The target is a tail protein from Alphaproteobacteria.

Target sequence (residues cited without a prefix): MREQSNSLKIVSAVAPGAYTADVAPVTIDRQGFSSVTFAVHVGAGGITFNGTNKIEFVLEESYDGEDWTDVLAKDVVGLDLTDDDGIVLALKTAHANPTVTKFGYIGDARYVRLTTDFSGTHGTATPLSAVAIFGRPAQAPVT

Starting antibody Fv (heavy chain H: and light chain L:, each numbered sequentially): VH: QVQLQQSGPELVRPGVSVKISCKGSGYTFADYDMHWVKQSHAESLEWIGVIIPKISKANYNQKFKDKATMTVDISSSTAYLELARLTSEDSAIYYCARRKSARSGFAYWGQGTLVTVSS VL: DIVMTQTPKFLLVSAGDKVTITCKASQSVSKFLTWYQQKPGQSPKLLIYYASNRYTGVPDRFTGSGYGTDFTFTISTVQAEDLAVYFCQQHYNKPFTFGGGTKVEIK

In silico complex, binder last:
């Protein structure tokens, strides 16, 4: 099969930009889809990250779109997570080159969002963005 | 930058009601919950509750459910706290506050509104 | 309600001293523990969130640690401007609750 573009839905999860502080999160409604994949693109630049001056990307879930909790490790695929703190990517060591990080959400909540948690001092902006990618709908027309 | 600007001090008689305002700026008001905190003295902070602007739904600390009413007006980016049937025990500083994220307590605080209930 | 027991209630220290404040929760709050500083006549200021994460602009001398029920806040080398009341707060379960505060004075 050569065609995939028409079977995917792609939305912004984190608006592209260079940031020194938390980005306002985008609520992703996965109604009608059994899974969603995230791609996080972090550019070169920013500060020298360490255990104090860091950016943590946190995947959160909500059943009502208002009350949010950290996603459990069992509900994330494509990463070797051991903690239930929702952290899917952490910039806490040197980051010399652009990176793309991919992972999937397979939990039951209708709403998910990818938040950015800046802690410590960020004097130089970090280029970053993320998209959410939905596969085929959980149900298709029967005929 | 995020700012929370509260209404000025209130000096009131027992038995009346007071309504405190908190105007949020520097962010999209509807995207973040608003919290209220009472400070009776330097070492006494109490969480009153939270209001979710998009659905106008409030969750109250049970201690305050018969005293406090929280509302919002999204069009003016303003949250309100109404305190009913005031007594001397209601004399305190009242703060509006907003979290940084679900992983934090309150990163942004209003300047506080002093309510004094005269005897 | 989760009771936050904060100790000590009062510290009188000299500039340059190490300050250690503890909070104990009556049940686990995981890492959902925040430390505030409140200077006289000011609103509380967030210093540490998620037990150990330093808020933007907070000096390196302020640190936090802990998990579950036992949490520690430290000022490594106290300065005159650190005169304040310090609070812990849990936001794991509603109602959110605060510790009783620690007044730090510099002699």
């Amino acid at each position: 099969m050569r065609e995939q573009s028409n079977s995917l839905k792609i939305v912004s999860a984190v608006a592209p930009g260079a940031y020194t502080a938390d980005v306002a999160p985008v609520t992703i409604d996965r109604q009608g889809f059994s899974s969603v994949t995230f791609a996080v693109h972090v550019g070169a630049g920013g500060i020298t990250f360490n255990g104090t001056n860091k950016i943590e990307f946190v995947l959160e879930e909500s059943y009502d779109g208002e009350d949010w909790t950290d996603v459990l490790a069992k509900d994330v695929v494509g990463l070797d997570l051991t903690d239930d703190d929702g952290i899917v990517l952490a910039l806490k060591t040197a980051h010399a080159n652009p990176t793309v990080t991919k992972f999937g959400y397979i939990g039951d909540a209708r709403y998910v969002r990818l938040t950015t948690d800046f802690s410590g001092t960020h004097g130089t902006a970090t280029p970053l963005s993320a998209v959410a990618i939905f596969g085929r709908p959980a149900q298709a027309p029967v005929t | 930058q995020v700012q929370l600007q509260q209404s000025g001090p209130e000096l009131v008689r027992p038995g009346v009601s007071v309504k405190i305002s908190c105007k949020g700026s520097g962010y999209t008001f509807a995207d973040y919950d608003m919290h209220w905190v009472k400070q009776s003295h330097a070492e006494s902070l109490e969480w009153i509750g939270v209001i979710i602007p998009k659905i106008s739904k409030a969750n109250y600390n049970q201690k305050f459910k018969d005293k406090a009413t929280m509302t919002v007006d999204i069009s003016s980016s303003t949250a309100y706290l109404e305190l009913a049937r005031l007594t001397s025990e209601d004399s305190a500083i009242y703060y509006c506050a907003r979290r940084k994220s679900a992983r934090s307590g309150f990163a942004y605080w209003g300047q506080g509104t002093l309510v004094t209930v005269s005897s | 309600d989760i009771v936050m027991t904060q100790t000590p209630k009062f510290l009188l220290v000299s500039a340059g001293d190490k300050v250690t404040i503890t909070c104990k929760a009556s049940q686990s709050v995981s890492k959902f523990l925040t430390w505030y500083q409140q200077k006289p006549g000011q609103s509380p200021k967030l210093l540490i969130y998620y037990a150990s994460n330093r808020y933007t602009g907070v000096p390196d001398r302020f640190t936090g640690s802990g998990y579950g029920t036992d949490f520690t806040f430290t000022i490594s080398t106290v300065q005159a401007e650190d005169l304040a009341v310090y609070f812990c707060q849990q936001h794991y379960n509603k109602p959110f609750t605060f510790g009783g505060g620690t007044k730090v004075e510099i002699k």

All structures and binding changes described here were computed rather than measured.

Round 1 combined H:R103->M, L:F32->H and L:T56->M. In CDR-H3, H:R103 had formed salt bridges with E56 and D117 and rested against V58. L:F32 had grazed D70, and L:T56 had hydrogen-bonded to the G120 backbone. With these mutations, the binder was expected to bind less tightly than the starting design, which remained the current lead.

H:M103 lay against V58 and D117 without either salt bridge, and L:M56 only brushed G120. New interactions did appear: L:H32 hydrogen-bonded to D70, L:K31 and L:Y50 engaged D85, and L:N53 bonded to D117. Evidently these did not offset the losses, although no single mutation could be blamed.

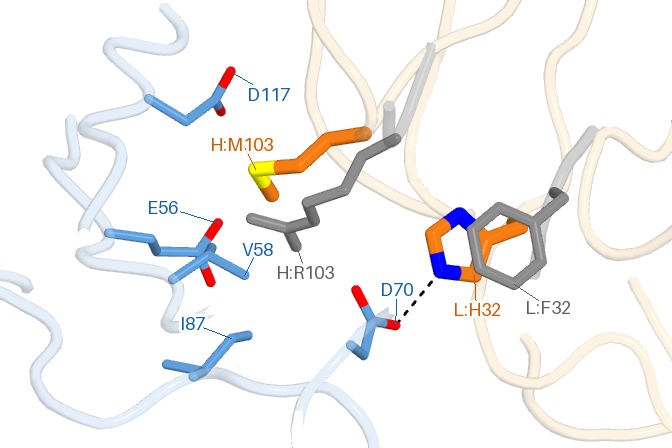
H:R103->M and L:F32->H near E56, V58, D70 and D117, with old side chains in gray, new ones in orange and target residues in blue. In every panel, a dashed line is a polar contact in that particular model; the description keeps to bonds found in a majority of the models.

Round 2 introduced H:R103->K, L:Y49->N and L:T56->K. Besides the two positions already described, this altered the framework residue L:Y49, which had pressed against D117 and hydrogen-bonded to both D117 and the F118 backbone. The variant seemed, in prediction, to bind far less strongly than the current lead. It could not be placed reliably on the target, possibly because three anchoring side chains had changed at once.

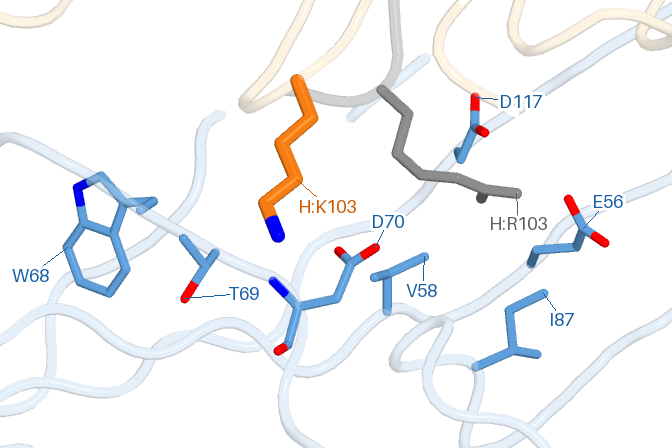
H:R103->K near E56, V58 and D117, with the variant laid onto the earlier design's pose.

Round 3 tested H:R103->K alone, at the position bridging E56 and D117. This mutation pushed predicted binding sharply downward, and again no dependable complex emerged. Positive charge was therefore not enough. Arginine's longer reach and broad guanidinium group can engage two carboxylates together, an arrangement that lysine probably could not reproduce.

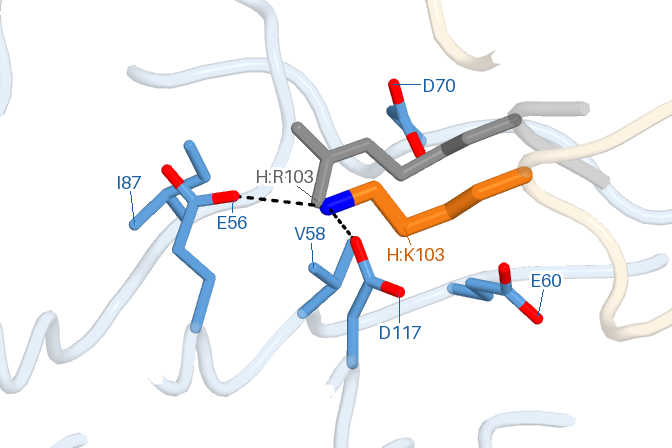
H:R103->K among E56, V58, D70 and D117.

Round 4 replaced the same arginine, with its salt bridges and V58 contact, through H:R103->S. With serine there, the binder was expected to bind much less tightly, and its position on the target became uncertain. Serine offers neither charge nor reach. The methionine variant had at least kept a defined pose, perhaps through nonpolar contact with V58 or help from its accompanying mutations.

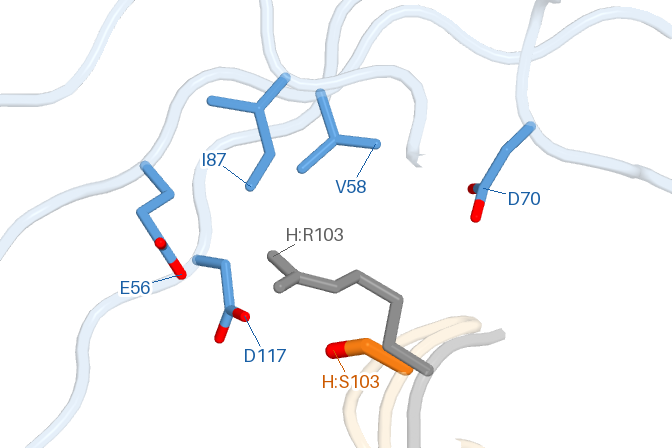
H:R103->S near E56, V58 and D117, superimposed on the earlier design's pose.

Round 5 made H:D33->P in CDR-H1, where the aspartate had only skimmed E66. The variant appeared to bind about as strongly as the current lead in the prediction, and was not retained. Proline skimmed E66 too. Elsewhere, L:R54 gained contacts with the target's N53 and G120, while H:K100 lost a hydrogen bond to the F118 backbone. Position H:33 itself apparently contributed little.

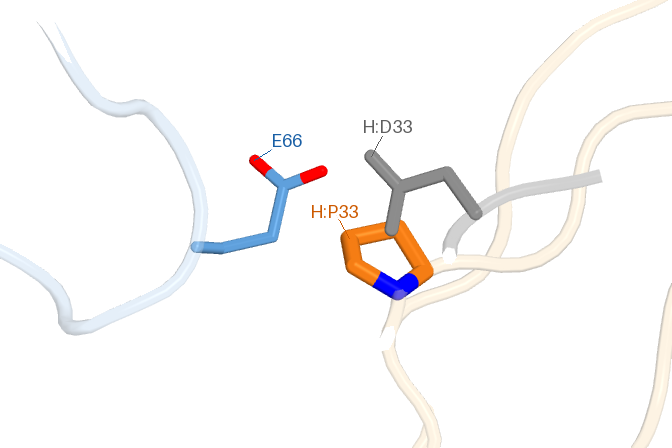
H:D33->P beside E66.

Round 6 combined H:K100->E, L:S30->N and L:F32->Y. H:K100, in CDR-H3, had formed salt bridges with D22 and D117 and a hydrogen bond to the F118 backbone. L:S30 had made no persistent contact, and L:F32 only a faint one with D70. Together, the mutations drove predicted binding steeply down and left no trustworthy pose. Placing a carboxylate between two aspartates was the likeliest cause, though that change was not tested alone.

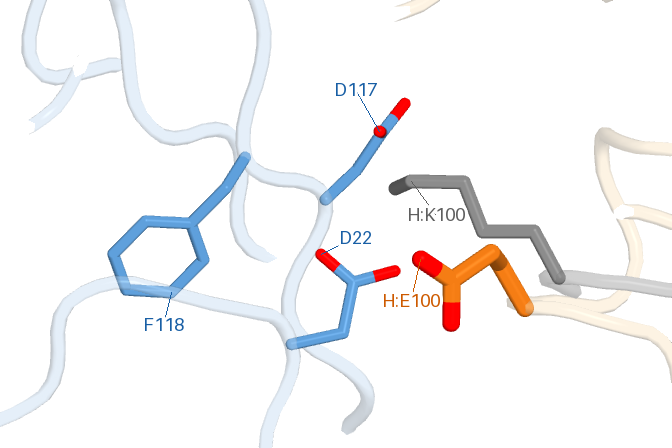
H:K100->E near D22, D117 and F118.

Round 7 introduced H:I52->R, H:K100->R and L:T56->E. The original residues had, respectively, leaned on E66 from CDR-H2, bridged D22 and D117, and bonded to the G120 backbone. With this set, the binder was expected to bind far less tightly, and no clear binding arrangement was found. Although H:R100 preserved the charge, its bulkier tip may have fitted poorly where lysine had sat. Either of the other mutations could also have been responsible.

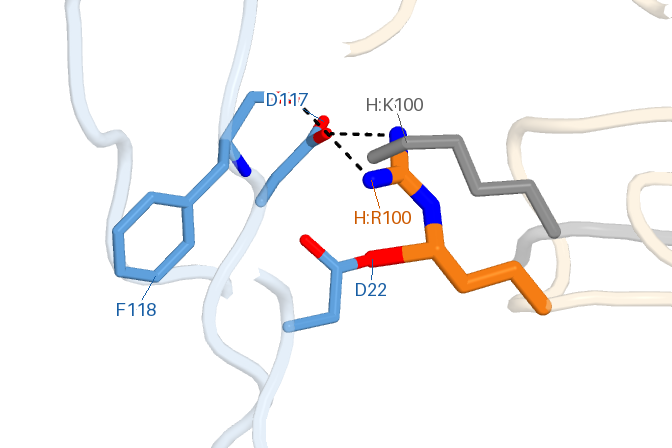
H:K100->R near D22, D117 and F118.

Round 8 comprised H:I55->N, L:Y49->L and L:N53->H. H:I55 had lightly touched E66, L:Y49 had bonded to D117 and F118, and L:N53 had lain at the edge of contact with K54, E56, D117 and S119. The modelled variant seemed to bind much more weakly than the current lead, and its placement was unresolved. Leucine lacks tyrosine's hydroxyl and aromatic ring, so losing that anchor was a plausible, if unproven, explanation.

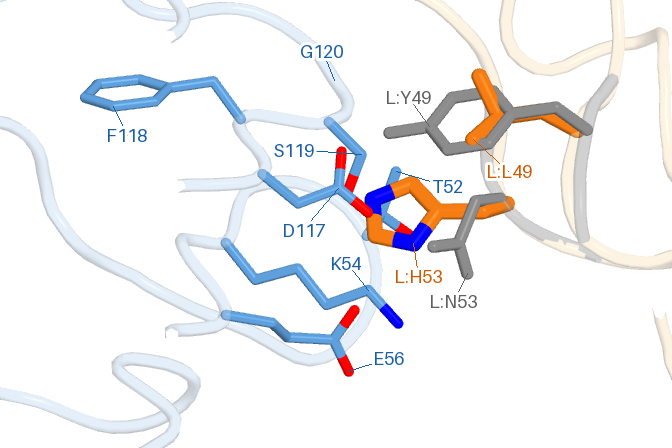
L:N53->H and L:Y49->L near K54, E56, D117, F118 and S119, overlaid on the earlier design's pose.

Round 9 made H:K54->R at a CDR-H2 position with no lasting target contact. The exchange left predicted binding essentially where it was, and the current lead stood. Arginine found no stable partner either, suggesting that the choice between these basic residues mattered little outside the interface.

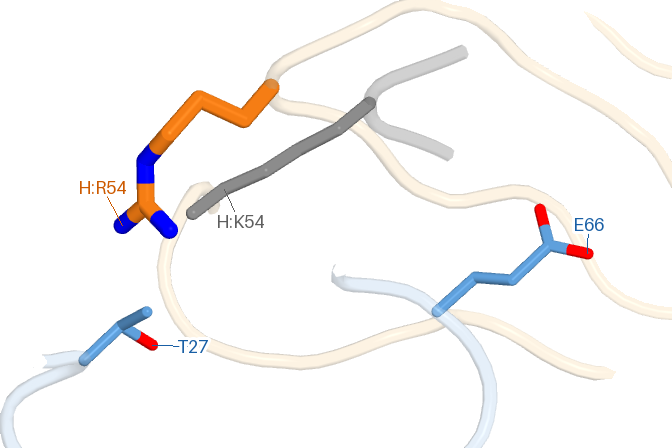
H:K54->R, shown with T27 and E66.

Round 10 tested L:Y50->S in CDR-L2, where the tyrosine had made only glancing contact with D70 and D85. With serine in its place, the binder was expected to bind far less tightly, and it no longer docked convincingly. Such sparse contacts did not explain so large an effect. The ring may have supported neighboring interface residues.

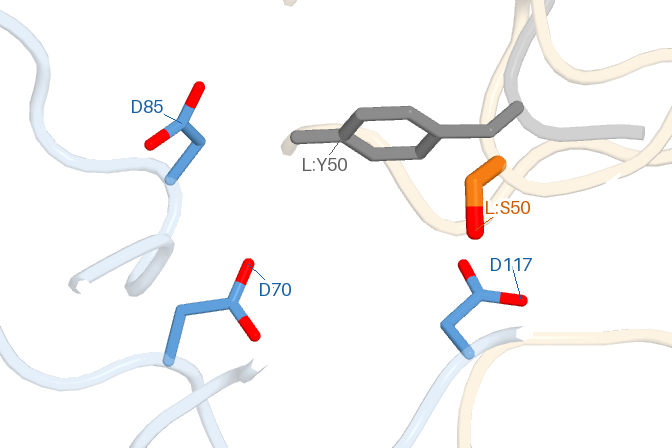
L:Y50->S near D70, D85 and D117.

Round 11 combined H:A102->P, L:H91->N and L:F96->Y. H:A102 had just reached E60 and W68, whereas neither CDR-L3 residue had consistently touched the target. By prediction, this variant seemed to bind less strongly than the current lead. H:P102 settled against E60, and the light-chain replacements stayed out of contact. The contacts gave no clear reason for the decline, but proline might have constrained the loop carrying H:K100 and H:R103.

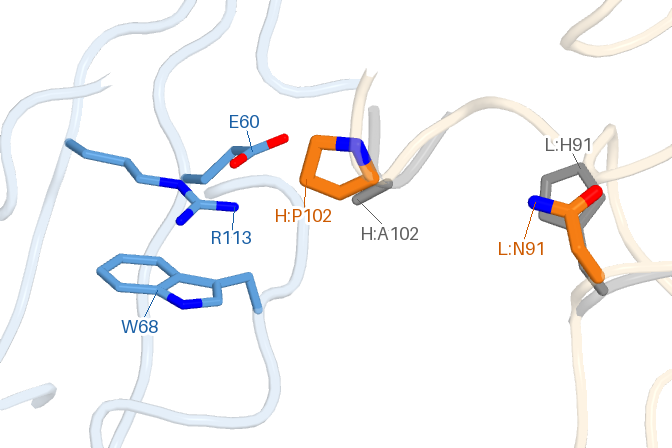
H:A102->P and L:H91->N, shown with E60, W68 and R113.

Round 12 brought together H:A102->R, L:Y55->H and L:F96->Y. The alanine had bordered E60 and W68, L:Y55 had brushed G120, and L:F96 had lacked a steady partner. These mutations lowered predicted binding greatly, leaving no credible pose. Despite the nearby acidic E60, arginine may have been crowded or repelled by the target's R113, although its effect could not be separated from the others.

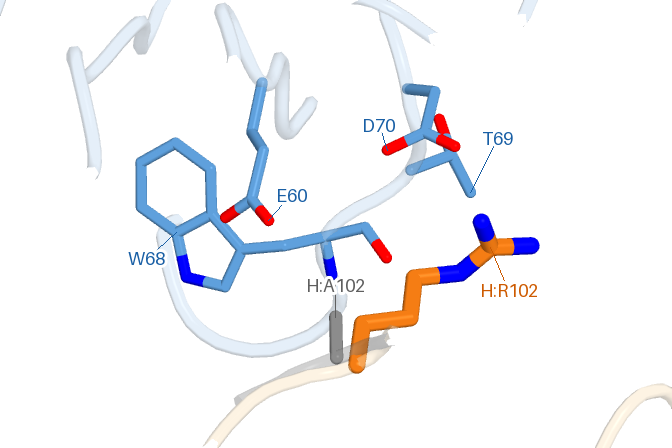
H:A102->R near E60, W68 and D70, placed on the earlier design's pose.

Round 13 introduced H:R103->P, L:Y49->W and L:Y55->W. The first two positions had both gripped D117, and the third had made marginal contact with G120. With these replacements, the binder was expected to bind much less tightly, and its orientation could not be established. Proline could form no salt bridge and tryptophan lacked the tyrosine hydroxyl, so the hold on D117 had probably been undermined from both chains.

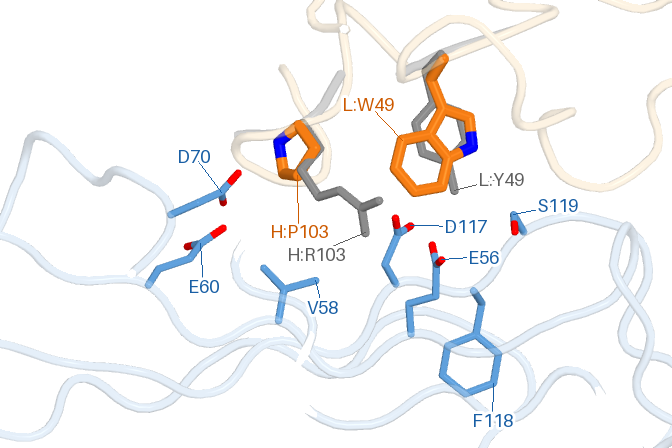
H:R103->P and L:Y49->W near E56, V58, D117 and F118, mapped onto the earlier design's pose.

Round 14 combined H:I52->V, H:A102->E and L:T56->N. Previously, H:I52 had rested on E66, H:A102 had grazed E60 and W68, and L:T56 had bonded to the G120 backbone. This variant seemed, in prediction, to bind more strongly than the current lead and replaced it, carrying all three mutations forward.

H:E102 lay against W68 and formed a salt bridge with R113. L:N56 hydrogen-bonded to the H122 backbone, while H:V52 fell out of regular contact. Further hydrogen bonds joined H:R103 to the D85 backbone, L:N53 to D117, and L:R54 to the target's N53. Pairing glutamate with a basic residue on this largely acidic surface was an attractive explanation, but the gain belonged to the set as a whole.

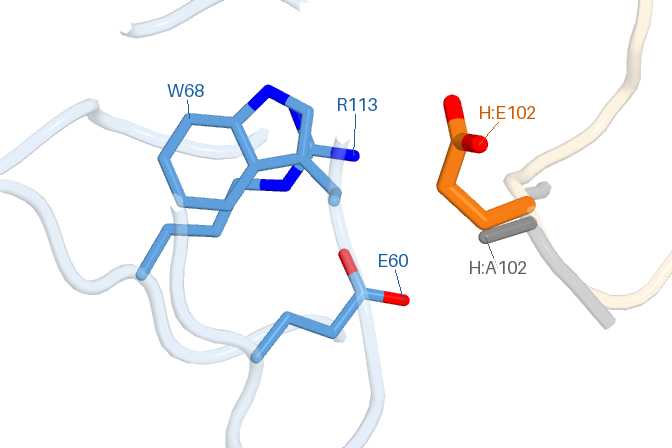
H:A102->E near E60, W68 and R113.

Round 15 added L:R54->F to the new lead. This CDR-L2 arginine had hydrogen-bonded to the target's N53, lain against G120 and shared a backbone-to-backbone hydrogen bond with it. The mutation pushed predicted binding upward and was kept.

L:F54 preserved the backbone bond, which requires no particular side chain, and laid its ring against T52. The bond to the target's N53 disappeared, as did that between L:N53 and D117. Nonpolar contact with the threonine probably outweighed these polar interactions, which must compete with water.

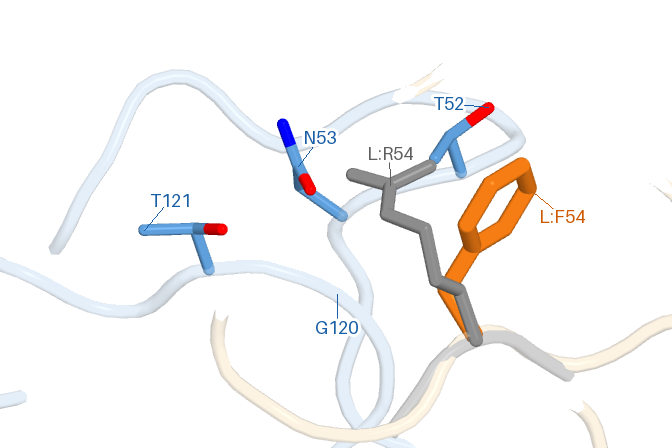
L:R54->F near the target's T52, N53, G120 and T121.

The best design overall thus carried H:I52->V, H:A102->E, L:T56->N and L:R54->F. It was predicted to bind far more strongly than the starting antibody, through a confidently modelled interface.

Final sequence: VH: QVQLQQSGPELVRPGVSVKISCKGSGYTFADYDMHWVKQSHAESLEWIGVIVPKISKANYNQKFKDKATMTVDISSSTAYLELARLTSEDSAIYYCARRKSERSGFAYWGQGTLVTVSS VL: DIVMTQTPKFLLVSAGDKVTITCKASQSVSKFLTWYQQKPGQSPKLLIYYASNFYNGVPDRFTGSGYGTDFTFTISTVQAEDLAVYFCQQHYNKPFTFGGGTKVEIK

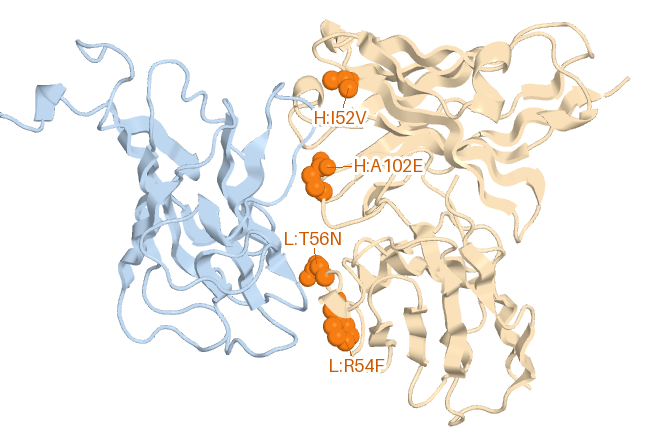
The whole final complex, with the target in pale blue, the binder in pale orange and side chains that differ from the start as orange spheres.

For this target, the predictions favored a CDR-H3 whose charges matched their local partners. Lysine at H:100 bridged D22 and D117, and glutamate at H:102 met R113 and W68. Arginine at H:103 stayed against V58, although in the final model it paired with D70 and the D85 backbone instead of E56 and D117. H:I55 added contact with E66.

On the light chain, the predictions favored tyrosine at L:49 against D117, F118 and S119, tyrosine at L:50, and phenylalanine at L:54 against T52, with its backbone bonded to G120. L:N53 supplied a small polar side chain beside K54 and S119. The changes to avoid were lysine or serine at H:103, serine at L:50 and, on the weaker evidence of combined mutations, replacement of H:K100 or L:Y49 and proline or arginine at H:102. Shape and reach appeared to matter as much as charge.